# Nanobody variants against ComN

The target is the post-transcriptional regulator ComN from Paenibacillus.

Target sequence: MAMEELTNAELTEVIETLCESKAEEFRLLGYENVTSDEIWDCLGHKYDQQGMPKLHELVSDILSMRVNQFMNYVTMSSYKSAPDTWNQAPLDQS

Starting nanobody, numbered sequentially along the chain: EVQLLESGGGEVQPGGSLRLSCAASGFLFIFNAMSWYRQAPGKQREWVSTIHGGGRTRYAESVKGRFTISRDNAKNTLYLQMSSLRAEDTAVYYCAKMINESSTAESAVSSWGQGTLVTVKP

Predicted complex (target, then binder):
């Protein structure tokens, strides 16, 4: 199934719900500062490299994401963004 | 190939309004935070605003309350609605695809548009 079969609003809600569930899973594992937005960004990085997923692949990728893989992404992304970005607060304002 | 094509720039009077658009292609738009930056003549490029794929927004203090960033994920288009424009808003405005949403540094930008000129004149 291509992602174009859902409306963008429906797709956004699915991604948000699953990313929040995964972030909670990682928080329960002791990674207390993980946010759903970071999970979302990690997916974007993956799909920039691998291309557009089908819906079932997207769902599987979120549900199967391992904390070690996620933390490696966070570390590598912060390093690529330059040292002065390491102290920035998460985005949560308009 | 990532492409970011800005449009909507032009000349306006102080207090006027303008809407910028950025047509995006070559990546999964919904998964990527997008930003506007601007560069006034003789100045360094500065961050203006960021919108997360899920719609959460952030603004530079200098534009908060006057500018509104938005996105239309069905059209792969990023927008910046500018109101109450001032002379200091004169700049080339750039659309940017972000590596992550948490940084406003230029090193966090993975792709830049070519820019669109906004001039605020009396």
């Amino acid at each position: 199934m291509a992602m174009e079969e859902l409306t963008n609003a429906e797709l956004t809600e699915v991604i948000e719900t699953l990313c929040e569930s995964k972030a909670e899973e990682f928080r329960l594992l002791g990674y207390e500062n993980v946010t759903s937005d970071e999970i979302w960004d990690c997916l974007g990085h993956k799909y920039d490299q691998q291309g557009m997923p089908k819906l079932h692949e997207l769902v599987s990728d979120i549900l199967s994401m391992r904390v070690n893989q996620f933390m490696n992404y966070v570390t590598m992304s912060s390093y690529k963004s330059a040292p002065d970005t390491w102290n920035q607060a998460p985005l949560d304002q308009s | 190939e990532v492409q970011l094509l800005e449009s909507g720039g032009g000349e306006v009077q102080p207090g006027g309004s303008l809407r910028l658009s950025c047509a995006a292609s070559g990546f999964l738009f919904i998964f990527n935070a997008m930003s506007w930056y601007r560069q006034a003549p003789g100045k360094q490029r500065e961050w203006v605003s960021t919108i997360h794929g899920g719609g959460r927004t952030r603004y530079a203090e200098s534009v908060k309350g006057r500018f509104t960033i938005s996105r239309d994920n069905a059209k792969n288009t990023l927008y910046l609605q500018m109101s109450s424009l001032r002379a200091e808003d004169t700049a080339v405005y750039y659309c940017a695809k972000m590596i992550n949403e948490s940084s406003t540094a230029e090193s966090a930008v993975s792709s830049w548009g070519q820019g669109t000129l906004v001039t605020v004149k009396p």

Nothing here is measured: all structures and effects on binding are computed predictions.

## 1. Arg58Ile and Ala108Ser

With Arg58Ile in CDR2 and Ala108Ser in CDR3, the nanobody is predicted to bind about as well as the start. Its Arg58 rests against target Leu91 and its Ala108 grazes target Ser81, whereas neither replacement holds a steady contact. The pose shifts, and binder His52 leaves target Trp40. These contacts appear dispensable, but nothing is gained, and the start remains the running best.

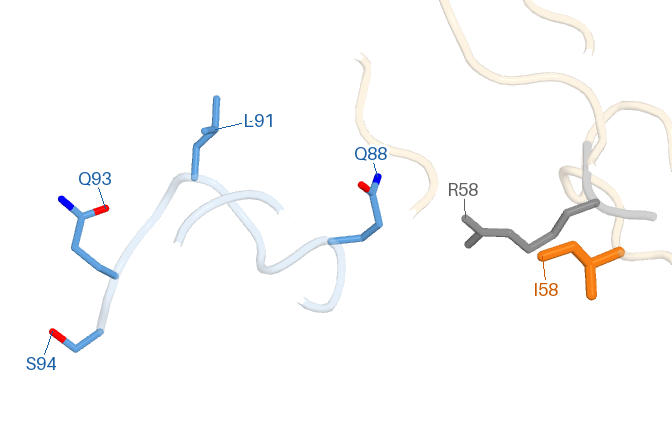
Arg58Ile near target Leu91 and Gln93, with the old side chain in gray, the new one in orange and target residues in blue. The close-ups each come from a single predicted structure, whose polar contacts are dashed; a bond that most other predictions lack is treated as absent in the text.

## 2. Ser107Ile

Ser107Ile, in CDR3, leaves predicted binding essentially unchanged. The serine only brushes target Lys80 and Ser81, and the isoleucine finds no lasting partner as the nanobody adopts a different pose. A hydrophobic side chain presumably offers little without a surface to bury it against. The change is not kept.

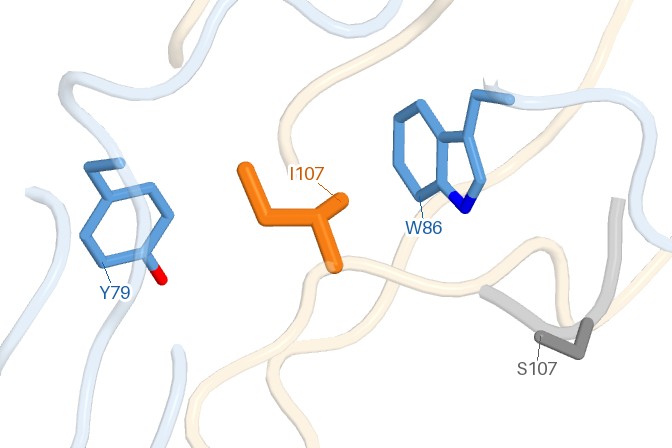
Ser107Ile with target Tyr79 and Trp86, the old binder laid onto the new pose.

## 3. His52Ser

The CDR2 change His52Ser gives a design predicted to bind far better. The histidine lies against target Asp37 and Trp40; the serine stays against Asp37 and hydrogen-bonds to it. A small hydroxyl group seems to suit this carboxylate better than a bulky ring does.

The effects reach other loops. Binder Asn100 now meets target Asp41, and binder Glu101 gains a backbone hydrogen bond with the same residue. In CDR1, Ile30 loses its backbone hydrogen bond with target Trp40, and Phe31 leaves target Gly44. This design becomes the running best.

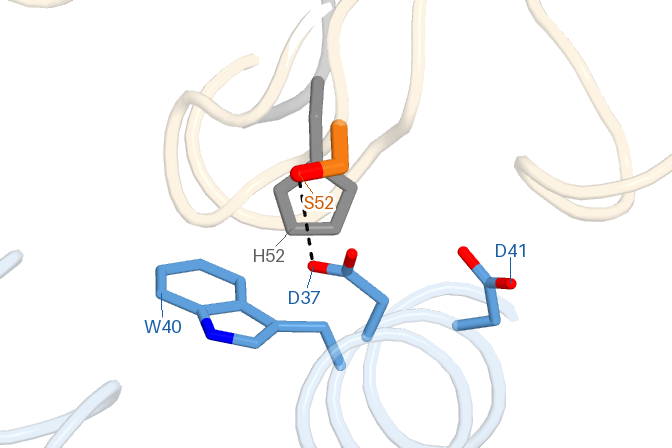
His52Ser beside target Asp37, Trp40 and Asp41.

## 4. Glu101Arg and Ser107Lys

Combining Glu101Arg and Ser107Lys in CDR3 makes predicted binding far worse. Binder Glu101 sits close to the like charges of target Asp37 and Asp41, so arginine looks complementary. It does form a salt bridge with Asp41, along with hydrogen bonds to target Thr35 and the Asp37 backbone, but the backbone hydrogen bond with Asp41 disappears.

Meanwhile, binder Ser107, which in the running best bonds to the backbone of target Lys80, gives way to a lysine that only skims the surface. The lost bonds may outweigh the improved charge pairing, though the two changes cannot be judged separately. Both are dropped.

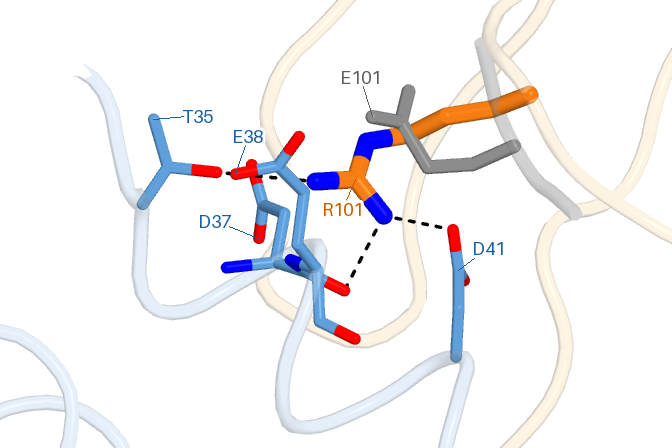
Glu101Arg among target Thr35, Asp37, Glu38 and Asp41.

## 5. Glu101Ser

The design with Glu101Ser is predicted to bind better. Serine preserves the backbone hydrogen bond with target Asp41 and also bonds to it through the side chain, while the negative charge beside target Asp37 and Asp41 is gone. The likely benefit is relief of repulsion by a donor small enough to fit. Ser101 joins Ser52 in the running best.

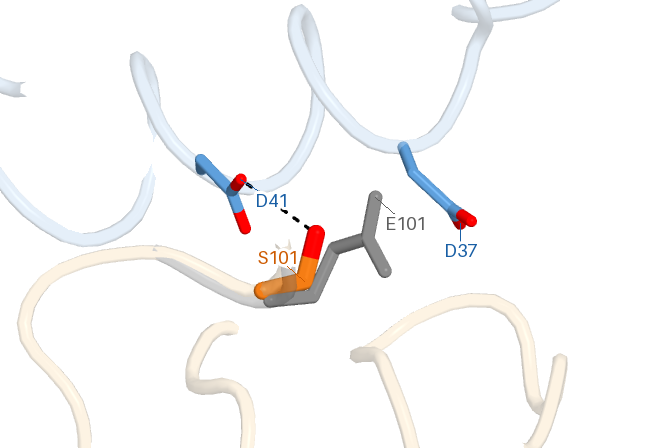
Glu101Ser next to target Asp37 and Asp41.

## 6. Ser52Thr

Ser52Thr makes no appreciable difference to predicted binding. Like serine, threonine touches target Asp37 and hydrogen-bonds to it, so the site appears to tolerate an extra methyl group. Elsewhere, binder Phe31 and Asn73 pick up target Trp40 and Asn8, respectively, while binder Ile30 loses target Thr12. The running best keeps serine.

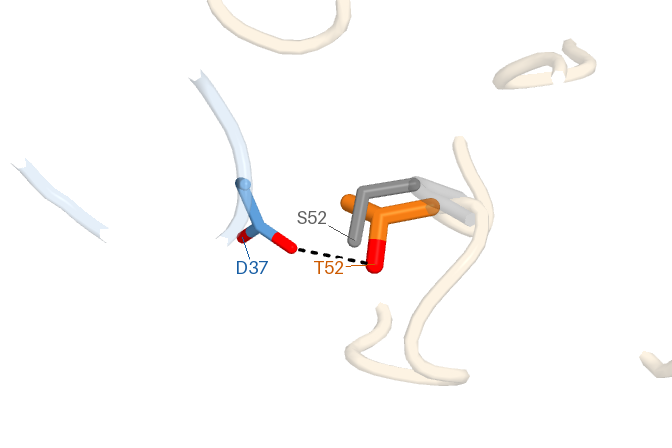
Ser52Thr alongside target Asp37.

## 7. Arg56Lys and Ala105Lys

Carrying Arg56Lys in CDR2 and Ala105Lys in CDR3, the nanobody is predicted to bind worse. Its Arg56 forms salt bridges with target Glu16 and Asp37 and a hydrogen bond with target Ser36; lysine retains only the pairing with Asp37. Binder position 105 has a glancing contact with target Ser81 both before and after.

Arginine's broad guanidinium group can span partners that lysine's single amino group cannot easily reach together. That is a plausible source of the loss, although neither change is tested alone. Neither is retained.

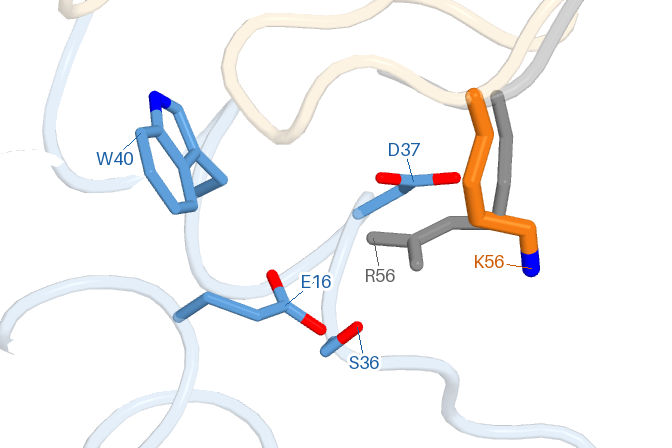
Arg56Lys with target Glu16, Ser36, Asp37 and Trp40.

## 8. Ser101Asn

Predicted binding is worse with Ser101Asn. The asparagine reproduces serine's backbone and side-chain hydrogen bonds with target Asp41 and also presses against target Asp37 and Asp41. Binder Phe31 gains contact with target Trp40. These contacts do not explain the decline, though the larger amide may crowd the site. Ser101 stays.

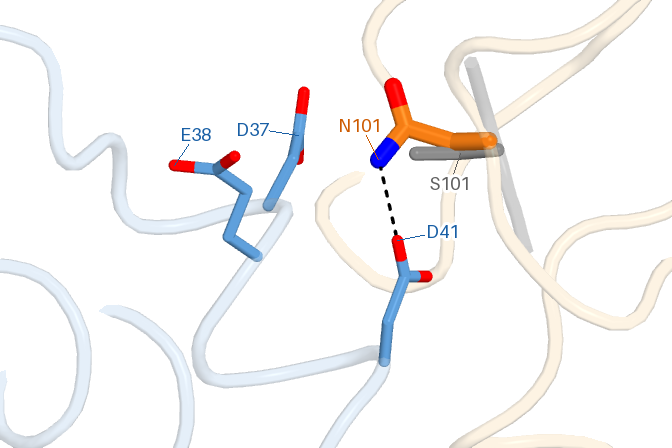
Ser101Asn near target Asp37, Glu38 and Asp41.

## 9. Gly54Ser

A design bearing Gly54Ser in CDR2 is predicted to bind much like the running best. The glycine is at the edge of contact with target Glu16, Asp37 and Trp40, whereas serine hydrogen-bonds to Asp37 and leans on Trp40. Binder Asn73 reaches target Asn8, but binder Arg56 loses its close packing against Asp37. Gains and losses may cancel, and the change is set aside.

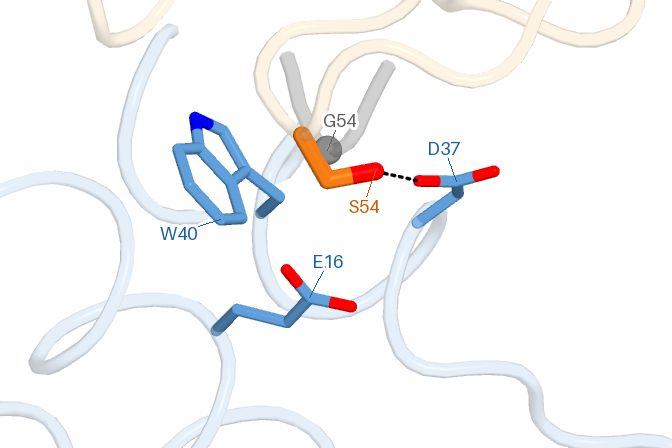
Gly54Ser beside target Glu16, Asp37 and Trp40.

## 10. Phe27Asn and Ser101Asn

When the CDR1 change Phe27Asn accompanies Ser101Asn, the design is predicted to bind far worse. Binder position 27 trades a marginal contact with target Asp48 for packing against target Met52, and position 101 keeps its hydrogen bonds with target Asp41. The pose shifts, however. Binder Asn32 loses its hydrogen bond to target Asp48, binder Arg56 its salt bridge to target Glu16, and binder Ser52 its packing against target Asp37.

Because Ser101Asn alone costs less, Phe27Asn probably adds to the damage, perhaps by removing a ring that supports the loop. Both changes are discarded.

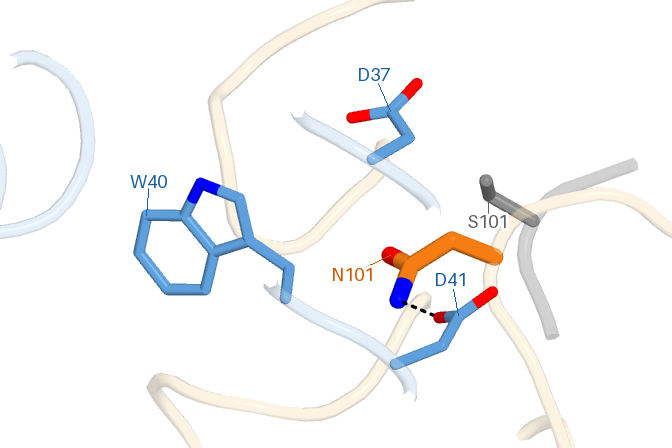
Ser101Asn with target Asp37, Trp40 and Asp41.

## 11. Leu28Pro and Gly53Ala

Leu28Pro in CDR1 and Gly53Ala in CDR2 together yield a design predicted to bind better. Proline covers the same target residues as leucine: Tyr47, Gly51 and Met52. Alanine settles against target Trp40, which glycine scarcely reaches. Binder Phe31 also gains Trp40, binder Ile30 exchanges target Thr12 for Met52, and binder Ser52 keeps its hydrogen bond to target Asp37 while losing the packing.

Both replacements restrict the backbone, so stiffer loops and a closer hydrophobic fit may contribute, but the credit cannot be divided. The pair enters the running best.

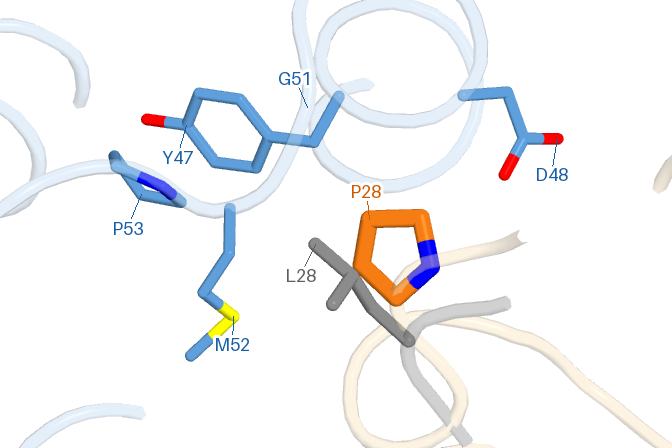
Leu28Pro near target Tyr47, Gly51, Met52 and Pro53.

## 12. Ser107Thr

With Ser107Thr, predicted binding stays about level. In the running best, binder Ser107 lies against target Ser81 and hydrogen-bonds to the backbone of Ser81 and Ala82. Threonine keeps the Ser81 interactions, gives up the Ala82 bond and touches target Pro83. The trade looks even, and serine is retained.

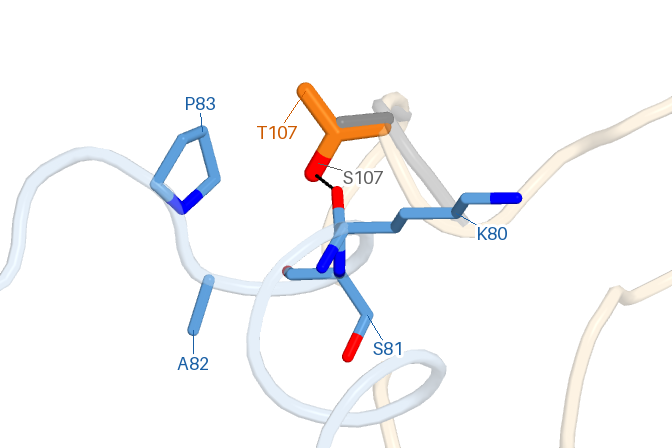
Ser107Thr along target Lys80, Ser81, Ala82 and Pro83.

## 13. Ser52Lys and Ala108Tyr

The nanobody with Ser52Lys and Ala108Tyr is predicted to bind far worse. Locally, both look productive: lysine replaces the hydrogen bond to target Asp37 with a salt bridge, and tyrosine adds a hydrogen bond to alanine's contact with target Ser81. Yet binder Ile99 separates from target Lys80, and binder Ser107 loses its bond to the backbone of target Ala82.

Either large side chain could be disturbing the fit. A size limit at position 52 would agree with serine and threonine faring better than histidine. Neither change is carried forward.

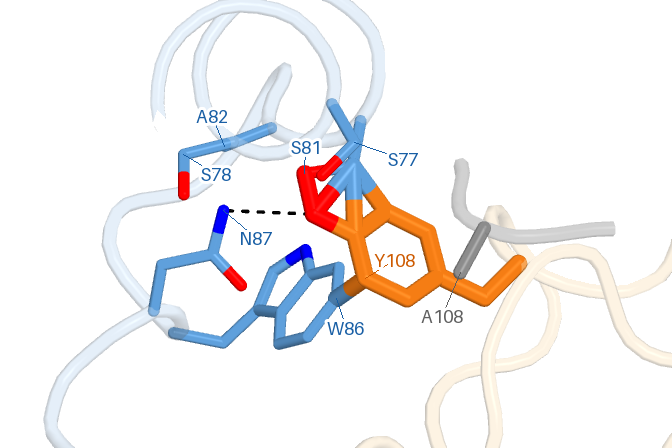
Ala108Tyr among target Ser77, Ser78, Ser81, Ala82 and Trp86.

## 14. Asn100Phe and Ser107Ala

Asn100Phe and Ser107Ala, both in CDR3, worsen predicted binding. Binder Asn100 hydrogen-bonds to target Ser77 and Ser81, whereas phenylalanine simply rests on target Tyr73 and Ser77. Alanine at 107 lacks a hydroxyl, and the bonds to the target backbone vanish. Binder Ala74 and Ala108 also lose touch with target Asn8 and Ser81, respectively. Nonpolar contact seems a poor substitute for hydrogen bonding on this serine-rich surface, though each change's share is unknown. The running best stands.

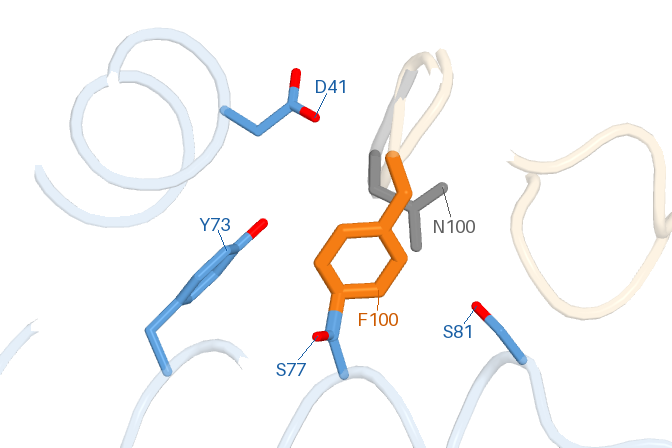
Asn100Phe with target Asp41, Tyr73, Ser77 and Ser81.

## 15. Phe31Asn

After the CDR1 change Phe31Asn, the design is predicted to bind far worse. The phenylalanine sits among target Ile15, Trp40, Tyr47, Met52, Pro53 and Leu58, a hydrophobic pocket that a short polar amide is ill suited to fill. The variant cannot be placed reliably on the target, so its contacts are unknown. The ring probably anchors the complex, and it is kept.

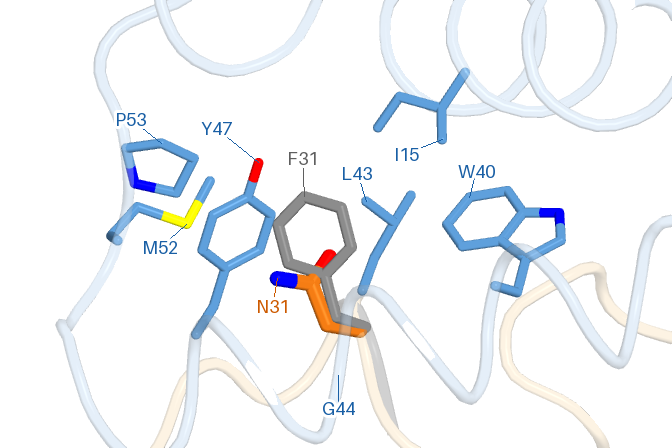
Phe31Asn, with the variant laid onto the earlier design's pose, amid target Ile15, Trp40, Tyr47, Met52 and Pro53.

## 16. Ser103Tyr and Ser107Asp

Pairing Ser103Tyr with Ser107Asp in CDR3 produces a design predicted to bind far worse. Both serines hydrogen-bond to the backbone of target Ser81. The tyrosine bonds to target Ser78 instead, and the aspartate, whose carboxylate cannot donate to a backbone carbonyl, has no stable partner.

The pose moves: binder Ile99 leaves target Lys80, binder Asn100 loses its bond to target Ser77, and contact with target Asn8 passes from binder Ala74 to Asn73. Together the changes appear to unseat CDR3, and they are not adopted.

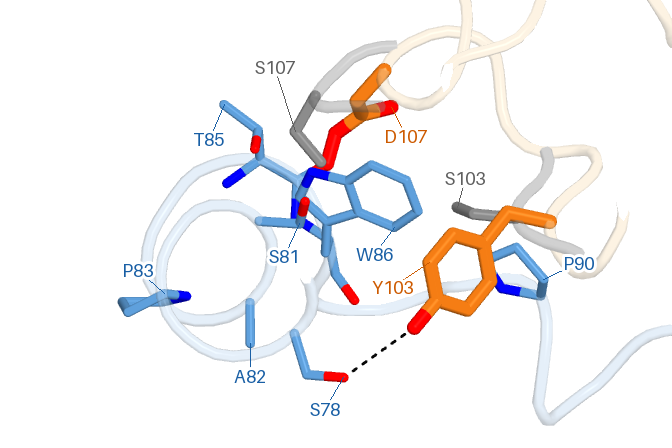
Ser103Tyr and Ser107Asp near target Ser78, Ser81, Ala82 and Pro83.

## 17. Lys97Asp

Predicted binding is far worse with Lys97Asp in CDR3. The lysine forms a salt bridge with target Asp48; the shorter, negatively charged aspartate makes no persistent contact. Binder Asn100 and Ser107 also lose hydrogen bonds to target Ser77 and Ser81, respectively, and binder Ala74 leaves target Asn8. This suggests that the charge pair helps position the loop as well as attract the target. Lys97 remains.

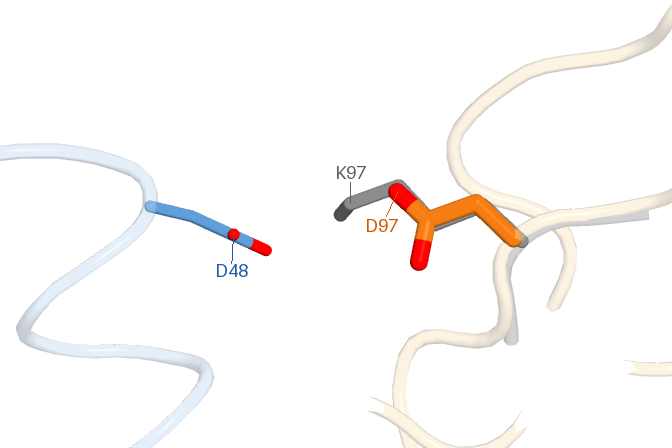
Lys97Asp opposite target Asp48.

## What ComN wants from a binder

The best overall is design 11, which carries Leu28Pro, His52Ser, Gly53Ala and Glu101Ser. It is predicted to bind far better than the start, with a confidently modelled interface.

Final sequence: EVQLLESGGGEVQPGGSLRLSCAASGFPFIFNAMSWYRQAPGKQREWVSTISAGGRTRYAESVKGRFTISRDNAKNTLYLQMSSLRAEDTAVYYCAKMINSSSTAESAVSSWGQGTLVTVKP

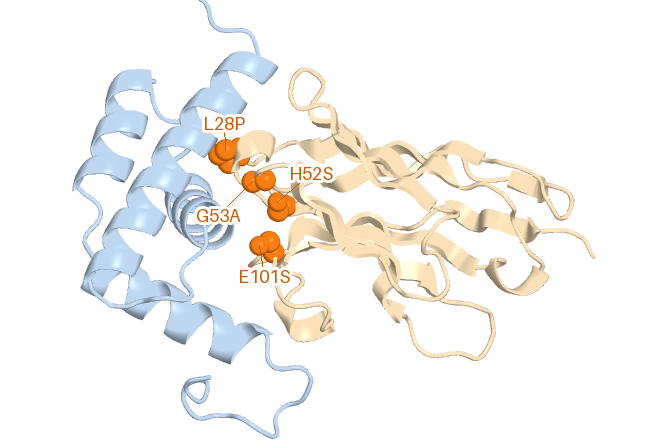
The whole final complex, with the target in pale blue, the binder in pale orange and side chains that differ from the start as orange spheres.

At the target's hydrophobic patch around Trp40, Tyr47 and Met52, the predictions favor an aromatic anchor, binder Phe31, flanked by nonpolar Pro28, Ile30 and Ala53.

At the target's acidic residues, they favor well-placed positive charges and small neutral donors. Binder Arg56 spans target Glu16 and Asp37, while binder Lys97 and Asn32 hold target Asp48. Close against target Asp37 and Asp41, hydroxyls do best: serine or threonine at binder position 52, and serine at 101.

Along the target stretch from Ser77 to Ala82, they favor hydrogen bonds from binder Asn100, Ser103 and a serine or threonine at 107, supported by packing from Ile99 and Ala108.

The predictions argue against a small polar replacement for binder Phe31, negative charge at 97 or 101, and bulky side chains at 52 or 101. With less certainty, since the evidence comes from paired changes, they also discourage replacing Phe27 or removing CDR3's small hydrogen-bond donors. An added salt bridge is no guarantee of better predicted binding when the surrounding contacts give way.